# Mutating an antibody against a YdeI/OmpD-associated protein

The target is an Actinomyces bacteriocin-protection protein of the YdeI/OmpD-associated family, or possibly one domain of it: MSNEQTGIPAELAEALSGNETAEKIFAALPSSHQNEYLRWIGEAKRAETRQRRAAKAVEMLVDKHG

The starting binder is an antibody Fv: VH: QVQLVQSGAEVKKPGSSVKVSCKASGGRFSDFRISWVRQAPGQGLEWMGWIIPFFDLTNYAQKFQGRVIITADESSNTAYMELNSLKSEDTAVYYCAKILDEYYYSGGGYSHRALDIWGQGTMVTVSS VL: DIVLTQTPLSLPVSLGDQASISCRSSQSLLFNDRYNFLHWYLQKPGQSPKLLIYKGSNRFSGVPDRFSGSGSGTDFTLKISRVEAEDLGVYFCSQNFQDDELTFGAGTKLELK

The two are predicted to dock like this:
Amino acid sequence: MSNEQTGIPAELAEALSGNETAEKIFAALPSSHQNEYLRWIGEAKRAETRQRRAAKAVEMLVDKHG
Amino acid sequence: QVQLVQSGAEVKKPGSSVKVSCKASGGRFSDFRISWVRQAPGQGLEWMGWIIPFFDLTNYAQKFQGRVIITADESSNTAYMELNSLKSEDTAVYYCAKILDEYYYSGGGYSHRALDIWGQGTMVTVSS
Amino acid sequence: DIVLTQTPLSLPVSLGDQASISCRSSQSLLFNDRYNFLHWYLQKPGQSPKLLIYKGSNRFSGVPDRFSGSGSGTDFTLKISRVEAEDLGVYFCSQNFQDDELTFGAGTKLELK
Repeated sequence: MSNEQTGIPAELAEALSGNETAEKIFAALPSSHQNEYLRWIGEAKRAETRQRRAAKAVEMLVDKHG
Repeated sequence: QVQLVQSGAEVKKPGSSVKVSCKASGGRFSDFRISWVRQAPGQGLEWMGWIIPFFDLTNYAQKFQGRVIITADESSNTAYMELNSLKSEDTAVYYCAKILDEYYYSGGGYSHRALDIWGQGTMVTVSS
Repeated sequence: DIVLTQTPLSLPVSLGDQASISCRSSQSLLFNDRYNFLHWYLQKPGQSPKLLIYKGSNRFSGVPDRFSGSGSGTDFTLKISRVEAEDLGVYFCSQNFQDDELTFGAGTKLELK
């Protein structure tokens, strides 16, 4: 999960690997919901932005489901 | 095929608020990114902010931070822009527009942020 | 933070002329040595803006091929090879190089002499 995962932005994979609760929640989401996170993070041009969005995604995952 | 239809013109007093609606038809509203752009009479275009309805996430231009609230209601396929503490300088046509991102989603493309579909505009006049 | 400067602000033409409109950015809009995040719009009198060119040079669907976009980095040009009456109006460039921001140039009014 944490590295070399096809189709998951590296920044998201890294953020999820650092939070087991968020990782489990994300894996359990329907693929349509997972794809919205992937799109949002992956559409950023700058790695800094993708990292910031990945951290926010972890927060949102835990807040909505934790 | 996608259309954005905005609410009608409004006349407001200074210090009041206005809320403009933008109803989408065609396409999948939850997939949209909606921007709000305004144009004072005889002036250029000014970006106000955007919303990602799926996440209920917004980003506002610094000039409008603290005065603008952008929301979306997925059940009615409608985005809203509310501007508070109106001044005469806020007299403008307000547009909603959809962000073009037709195929870069699949597996991590880059967003264009070009605005491909625009609403018809809503004139808001702020006068005493 | 990124400023777009359009020149000229007004461009008088005769029908059939070639027209050229410039947009200069205070910072490079070239990403990954490949993509320029600069877009062009036309606003005809009394109408909403319409997208013409995205990412520097890509014509949007339905836009006649007399419109072309060129340039890279900080300097961009929109050309109209033969101006028609329906091309009159105000042309805006815009950029979204910053992932979260969108800005516009001040506009260039294309009008009859």

The site spans a target helix carrying His33, Glu36, Tyr37, Arg39, Trp40 and Glu43, a loop around Lys45, and a helical stretch with Thr49, Arg52, Arg53 and Met60. The heavy chain mainly covers the first helix, while the light chain meets the loop and the arginine pair. Numbering is sequential along each chain, not by an antibody scheme.

All structures and outcomes here are computed, and none has been checked by experiment. Each round mutates the incumbent, the best design so far, and is judged against it.

## Round 1: heavy-chain Gly109 to Tyr, light-chain Gln98 to Asp

Are these mutations predicted to undermine what the incumbent does well? No, the variant keeps pace, and the starting design stays.

Heavy-chain position 109 only grazes target Gly42 and Glu43 with either residue, and light-chain position 98 likewise skims target Arg46. Neither the ring nor the charge finds a firm partner.

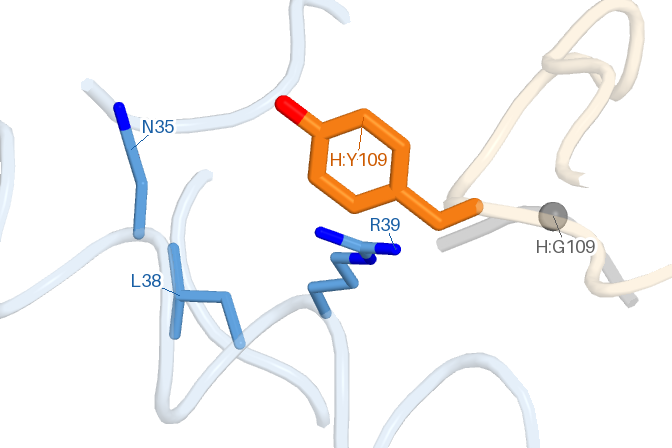
Heavy-chain Gly109 to Tyr with target Asn35, Leu38 and Arg39, showing the old side chain in gray, the new in orange and the target in blue. Each close-up shows one of several predicted models, with close polar atoms joined by dashes; some don't hold up in repeat predictions, and the text doesn't count them.

## Round 2: heavy-chain Tyr105 to Arg and Gly109 to Glu, light-chain Asp100 to Arg

What is the predicted verdict: tighter, looser or the same? Far looser, and the variant is dropped.

No reliable complex emerges. Light-chain Asp100 forms salt bridges with target Arg52 and Arg53, so an arginine would replace attraction with repulsion. That is the likeliest cause, since the two heavy-chain positions have little contact to lose.

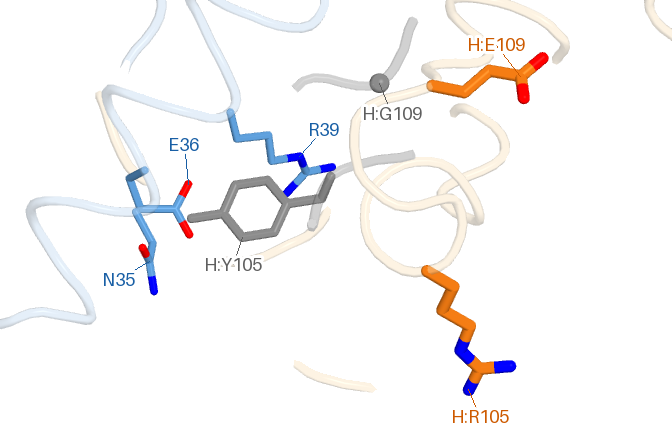
Heavy-chain Tyr105 to Arg and Gly109 to Glu, laid onto the earlier pose, with target Asn35, Glu36 and Arg39.

## Round 3: heavy-chain Phe54 to Leu and Phe55 to Leu

Assume both leucines go into CDR-H2. Is binding predicted to drop? No, it is predicted to rise, and this becomes the incumbent.

The pose shifts. Heavy-chain Leu54 keeps the contacts with target His33 and Glu36 and adds Ser32. Heavy-chain Leu55 gives up target Trp40 and Met60, keeps Glu36 and Tyr37, reaches His33 and makes a backbone hydrogen bond to Lys64. Heavy-chain Arg33 gains a salt bridge with target Glu36. The smaller hydrophobic pair may let the loop settle better against the helix.

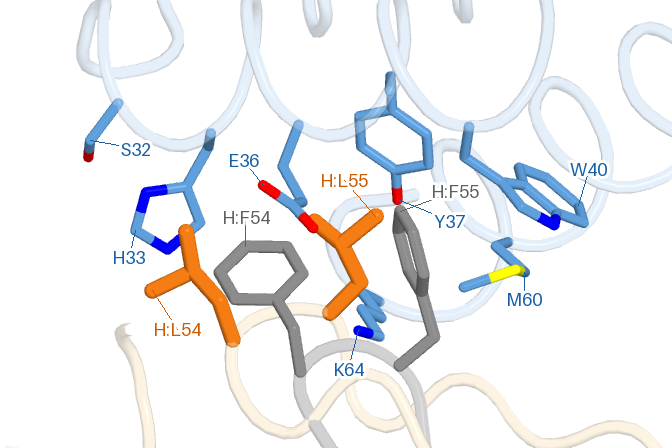
Heavy-chain Phe54 and Phe55 to Leu, with target Ser32, His33, Glu36, Tyr37, Trp40, Met60 and Lys64.

## Round 4: light-chain Phe97 to Val and Asp100 to Asn

Is this variant expected to bind worse? Yes, far worse, so it is set aside.

Its position on the target becomes uncertain. Asparagine has the shape of light-chain Asp100 but lacks the charge that attracts target Arg52 and Arg53. Valine also removes the light-chain ring resting on target Lys45, so either loss could matter.

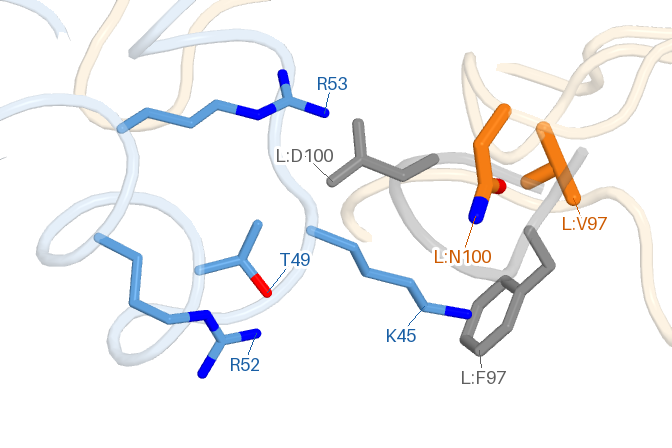
Light-chain Phe97 to Val and Asp100 to Asn, with target Lys45, Thr49, Arg52 and Arg53.

## Round 5: heavy-chain Leu57 to Ile, light-chain Phe31 to Pro and Phe97 to Trp

Does predicted binding get worse or better? Most likely neither, and the incumbent stays.

Heavy-chain Ile57 covers target Trp40 and Met60 as leucine does. In the light chain, Pro31 loses touch with target Lys45, while Trp97 still lies against it and adds a backbone hydrogen bond. The loss and gain may cancel.

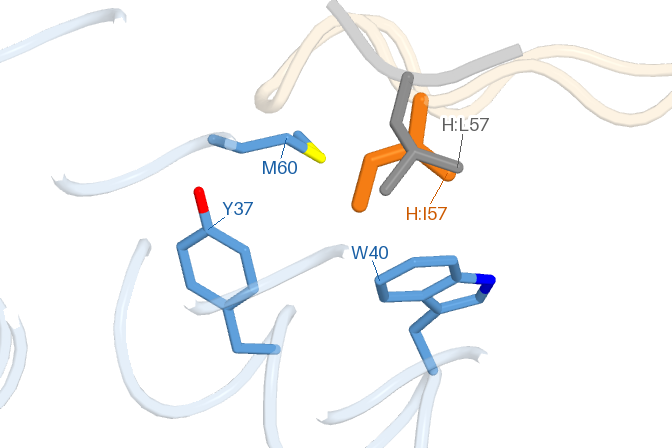
Heavy-chain Leu57 to Ile, with target Tyr37, Trp40 and Met60.

## Round 6: light-chain Phe97 to Val and Asp100 to Ser

Does this pair undermine the incumbent's predicted binding? Yes, severely, and it is not kept.

Again no dependable pose appears. Serine, like asparagine, offers no charge to target Arg52 and Arg53. Light-chain Val97 recurs too, so the two effects remain entangled.

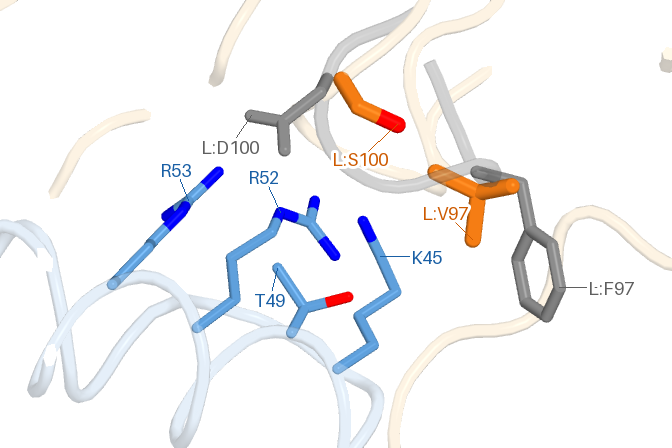
Light-chain Phe97 to Val and Asp100 to Ser, laid onto the earlier pose, with target Lys45, Thr49, Arg52 and Arg53.

## Round 7: heavy-chain Arg33 to Glu and Asp101 to Tyr

Is the modelled binding tighter, looser or the same? Looser, so the incumbent holds.

Heavy-chain Arg33 bridges target Glu36 and Glu43, despite having Arg39 nearby. Glutamate pairs with that arginine instead but sits near the like-charged Glu43. Heavy-chain Tyr101 leans on target Arg39, which the aspartate hardly reaches, yet this apparently does not compensate.

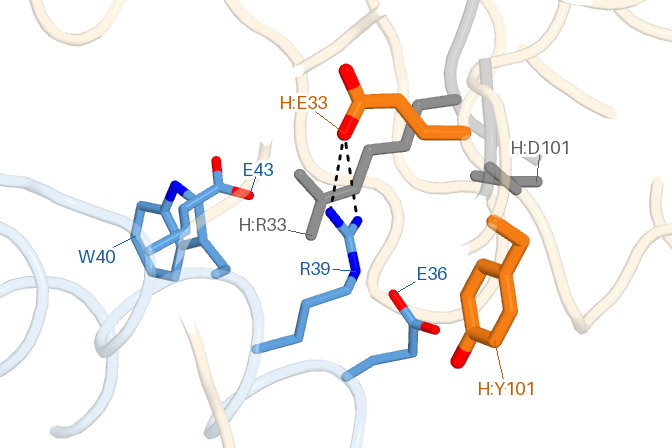
Heavy-chain Arg33 to Glu and Asp101 to Tyr, with target Glu36, Arg39, Trp40 and Glu43.

## Round 8: heavy-chain Gly109 to Leu and Arg113 to Lys

With these mutations, is binding predicted to drop? No, it should stay level, and neither is carried forward.

Both heavy-chain positions start with only a glancing contact to target Glu43. Leu109 now meets target Gly42, and Lys113 forms a salt bridge with target Glu43. However, light-chain Asp99 loses its salt bridge to target Lys45, which may offset the gains.

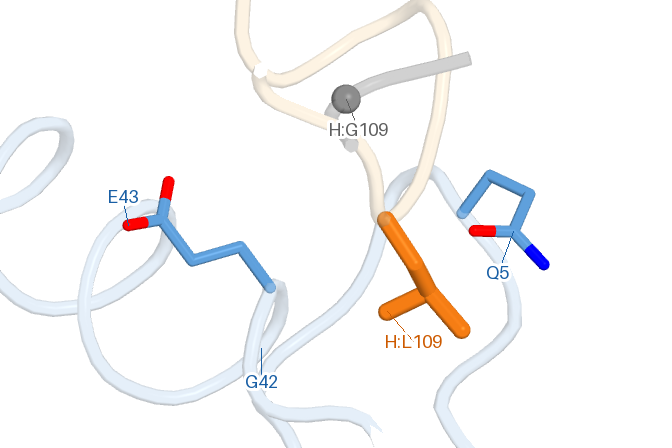
Heavy-chain Gly109 to Leu, with target Gln5, Gly42 and Glu43.

## Round 9: heavy-chain Tyr105 to His, light-chain Asp99 to Met

Will this variant bind worse in the prediction? Yes, much worse, and it is discarded.

It cannot be placed with confidence. Light-chain Asp99 nestles against target Ala44, Lys45 and Thr49, pairing with the lysine's charge and hydrogen-bonding to Thr49 and the backbone of Lys45 and Arg46. Methionine cannot reproduce that polar network. Heavy-chain Tyr105 has no stable contact, making it the lesser suspect.

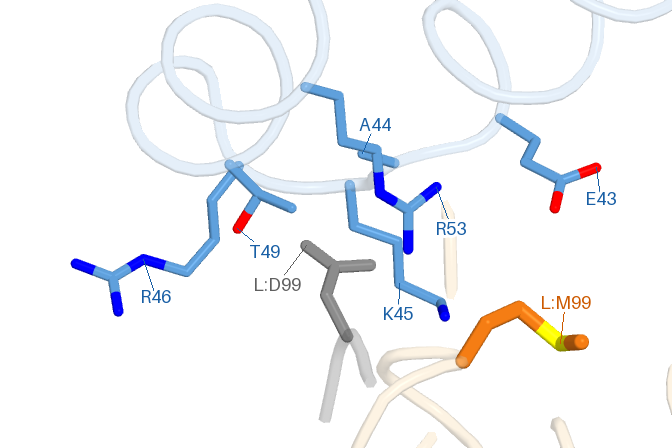
Light-chain Asp99 to Met, laid onto the earlier pose, with target Glu43, Ala44, Lys45, Arg46, Thr49 and Arg53.

## Round 10: heavy-chain Asp101 to Arg, Gly107 to Tyr and His112 to Phe

Do these CDR-H3 mutations make predicted binding worse or better? Better, most likely, and all three enter the incumbent.

Heavy-chain Tyr107 lies against target Thr6, Gly7, Pro9 and Gly42, surface the glycine leaves unused. Heavy-chain Arg101 gains a salt bridge with target Glu36, though it is close to Arg39. Heavy-chain position 112 stays out of steady contact. The new packing and charge pairing could both contribute.

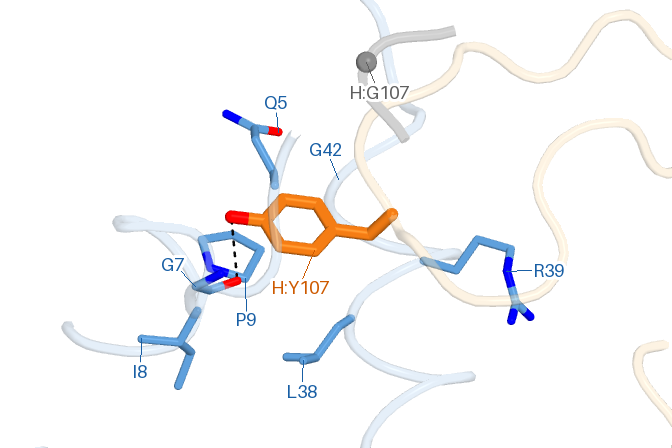
Heavy-chain Gly107 to Tyr, with the old binder laid onto the new pose, beside target Gln5, Gly7, Ile8, Pro9, Leu38, Arg39 and Gly42.

## Round 11: heavy-chain Leu55 to Met, Glu102 to Asp and Tyr110 to His

Is this set predicted to undermine the incumbent? Yes, it does, and it is dropped.

Heavy-chain Met55 trades target His33 and the Lys64 hydrogen bond for Trp40 and Met60, echoing the original phenylalanine. Heavy-chain His110 only brushes target Lys45, where tyrosine packs, and heavy-chain position 102 remains unengaged. Light-chain Asp100 also loses target Arg52, so the damage may be shared.

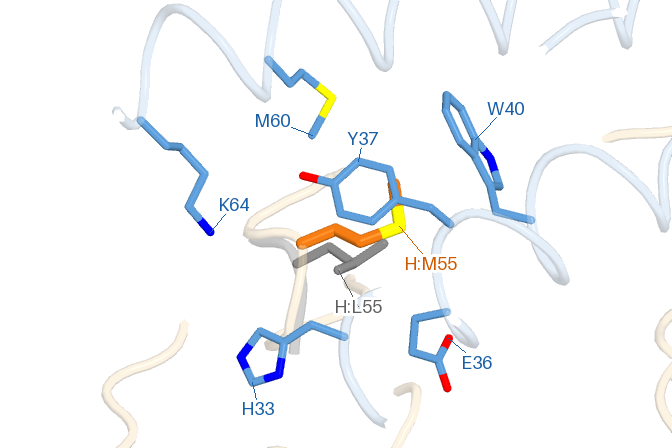
Heavy-chain Leu55 to Met, with target His33, Glu36, Tyr37, Trp40, Met60 and Lys64.

## Round 12: heavy-chain Leu55 to Met and Tyr107 to Gly

What verdict is computed here: tighter, looser or the same? Looser, and the incumbent remains.

Heavy-chain Met55 makes the same trade as before, while heavy-chain Gly107 abandons target Thr6, Gly7, Pro9 and Gly42. The result fits a useful role for both the leucine and the tyrosine without isolating either.

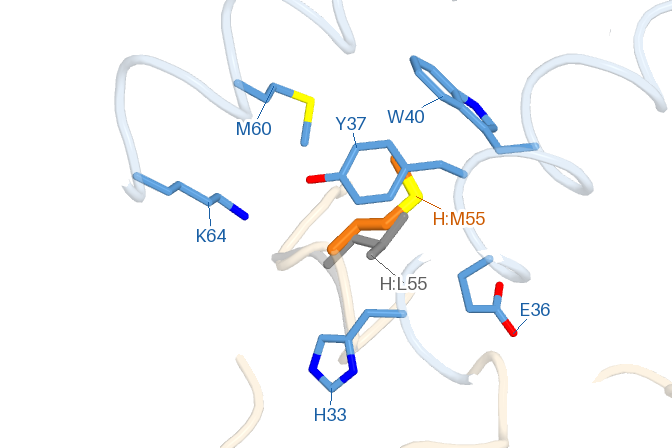
Heavy-chain Leu55 to Met in this variant, with target His33, Glu36, Tyr37, Trp40, Met60 and Lys64.

## Round 13: heavy-chain Leu55 to Ser, light-chain Asp99 to Lys

Suppose both are introduced. Is binding predicted to drop? Yes, steeply, so neither is kept.

No trustworthy pose results. Lysine at light-chain position 99 would face target Lys45 with a like charge and undo the aspartate's hydrogen bonds. Heavy-chain Ser55 probably also covers less of target His33, Glu36 and Tyr37.

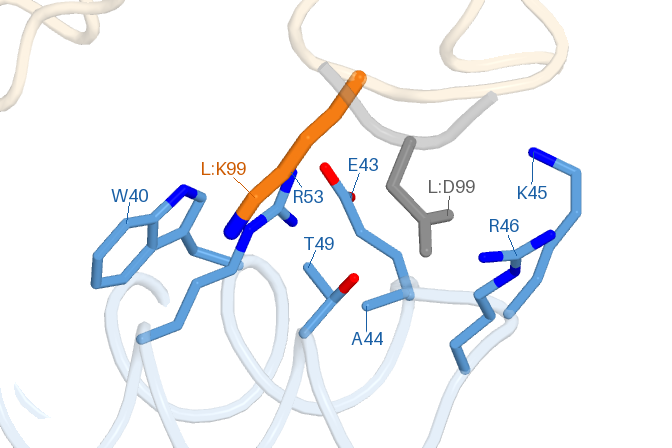
Light-chain Asp99 to Lys, laid onto the earlier pose, with target Trp40, Glu43, Ala44, Lys45, Arg46, Thr49 and Arg53.

## Round 14: heavy-chain Phe32 to Leu and Gly108 to Tyr

Is this variant expected to bind worse? No, better, and it takes over as the incumbent.

Previously unengaged, heavy-chain position 108 now sets a ring between the target's N-terminal loop (Gln5, Thr6, Pro9) and helix (Leu38, Arg39, Gly42). Its backbone pairs with target Gln5, and its hydroxyl bonds to the Gly7 backbone. Heavy-chain Tyr103 also gains target Asn3 and Glu4, and heavy-chain Tyr105 reaches target Asn35. Tyr108 is the probable driver, although heavy-chain position 32, out of contact before and after, could act indirectly.

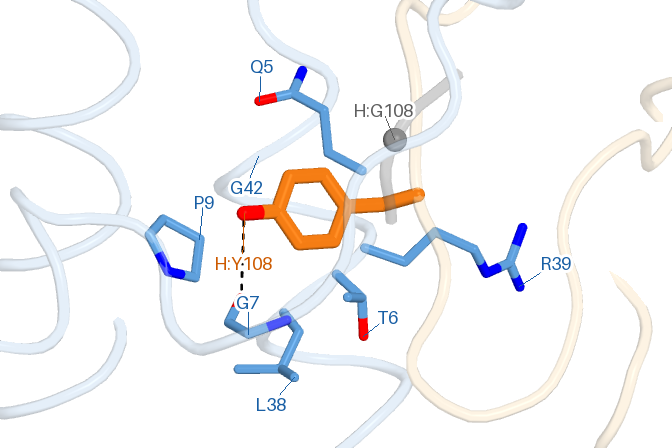
Heavy-chain Gly108 to Tyr, with target Gln5, Thr6, Gly7, Pro9, Leu38, Arg39 and Gly42.

## Round 15: heavy-chain Leu55 to Val, light-chain Tyr35 to Ser and Asp99 to Phe

Does binding get worse or better in the model? Much worse, most likely, and the variant is rejected.

The complex is too uncertain to read. Light-chain Phe99 cannot supply the aspartate's polar contacts around target Lys45. Light-chain Ser35 removes a tyrosine that hydrogen-bonds to the backbone of target Met1 and Asn3, and heavy-chain Val55 shortens a side chain facing the helix. All are plausible costs.

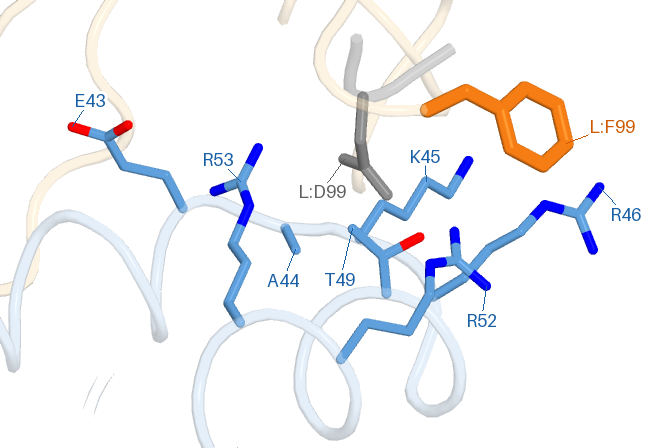
Light-chain Asp99 to Phe, with target Glu43, Ala44, Lys45, Arg46, Thr49, Arg52 and Arg53.

## Round 16: heavy-chain Asp56 to Gln and Leu57 to Glu, light-chain Tyr35 to Gln

Do these mutations undermine predicted binding? Yes, heavily, and the incumbent stands.

Heavy-chain Glu57 gains a salt bridge with target Lys56 but leaves Met60 and puts a charge against Trp40, which probably prefers a hydrophobic partner. Light-chain Gln35 lets go of the target's N-terminus. Heavy-chain position 56 only skims target Lys64 either way.

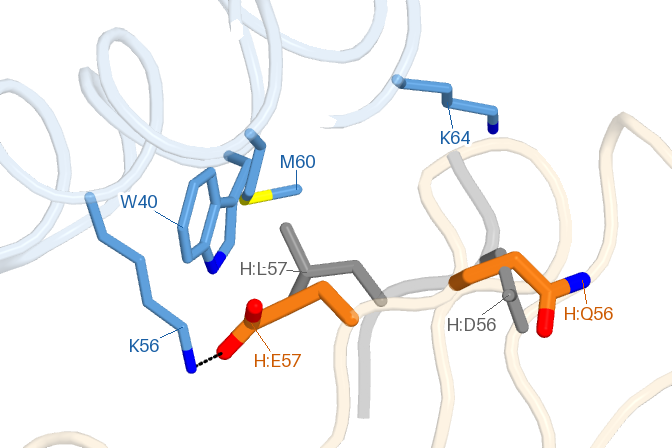
Heavy-chain Asp56 to Gln and Leu57 to Glu, with target Trp40, Lys56, Met60 and Lys64.

## Round 17: heavy-chain Asp31 to Gln and Leu55 to His

Is predicted binding tighter, looser or the same? Far looser, so the pair is dropped.

Heavy-chain His55 keeps target His33, Glu36 and Tyr37, exchanging the Lys64 hydrogen bond for one to the His33 backbone. Heavy-chain Gln31 loses a faint contact with target Arg39, and CDR-H3 loses hydrogen bonds to target Thr6 and Asn35. These modest changes do not fully explain so large a fall.

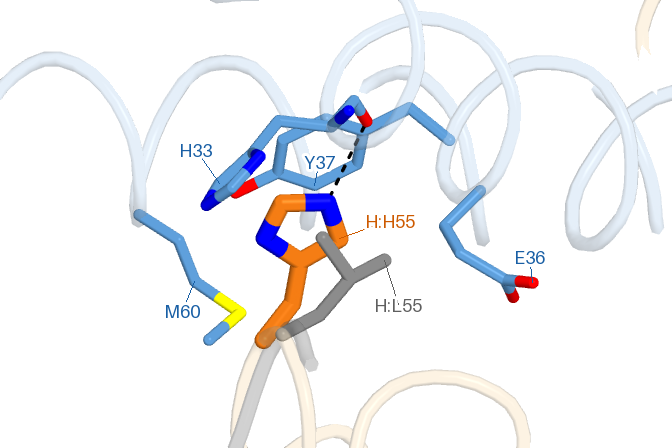
Heavy-chain Leu55 to His, with target His33, Glu36, Tyr37 and Met60.

## The final design

The best design comes from round 14 and is predicted to bind far better than the start, with a confidently modelled interface. It carries heavy-chain Leu32, Leu54, Leu55, Arg101, Tyr107, Tyr108 and Phe112, with the light chain unchanged.

Its sequence is: VH: QVQLVQSGAEVKKPGSSVKVSCKASGGRFSDLRISWVRQAPGQGLEWMGWIIPLLDLTNYAQKFQGRVIITADESSNTAYMELNSLKSEDTAVYYCAKILREYYYSYYGYSFRALDIWGQGTMVTVSS VL: DIVLTQTPLSLPVSLGDQASISCRSSQSLLFNDRYNFLHWYLQKPGQSPKLLIYKGSNRFSGVPDRFSGSGSGTDFTLKISRVEAEDLGVYFCSQNFQDDELTFGAGTKLELK

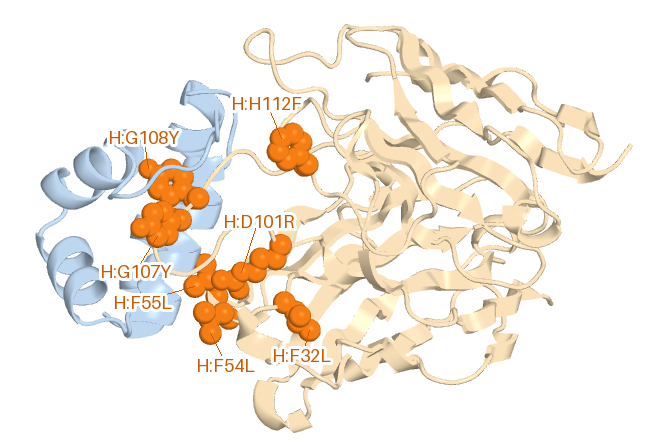
The whole final complex, with the target pale blue, the binder pale orange and side chains that differ from the start as orange spheres.

## What this target wants

The predictions favor aspartates at light-chain positions 99 and 100, facing target Lys45, Arg52 and Arg53, with aromatic side chains around that lysine. Every variant replacing either aspartate loses its pose, though each carries other mutations too.

On the helices, they favor leucines at heavy-chain positions 54 and 55, leucine or isoleucine at 57 against target Trp40 and Met60, and heavy-chain Arg33 between target Glu36 and Glu43. The target's N-terminal loop suits tyrosines at heavy-chain positions 107 and 108 and light-chain position 35. The case for heavy-chain Arg101 is weaker, since its salt bridge is absent from the final model.

The predictions argue against neutralizing or reversing the light-chain aspartates, reversing heavy-chain Arg33, or making the CDR-H2 leucines polar. A new salt bridge alone does not ensure better predicted binding.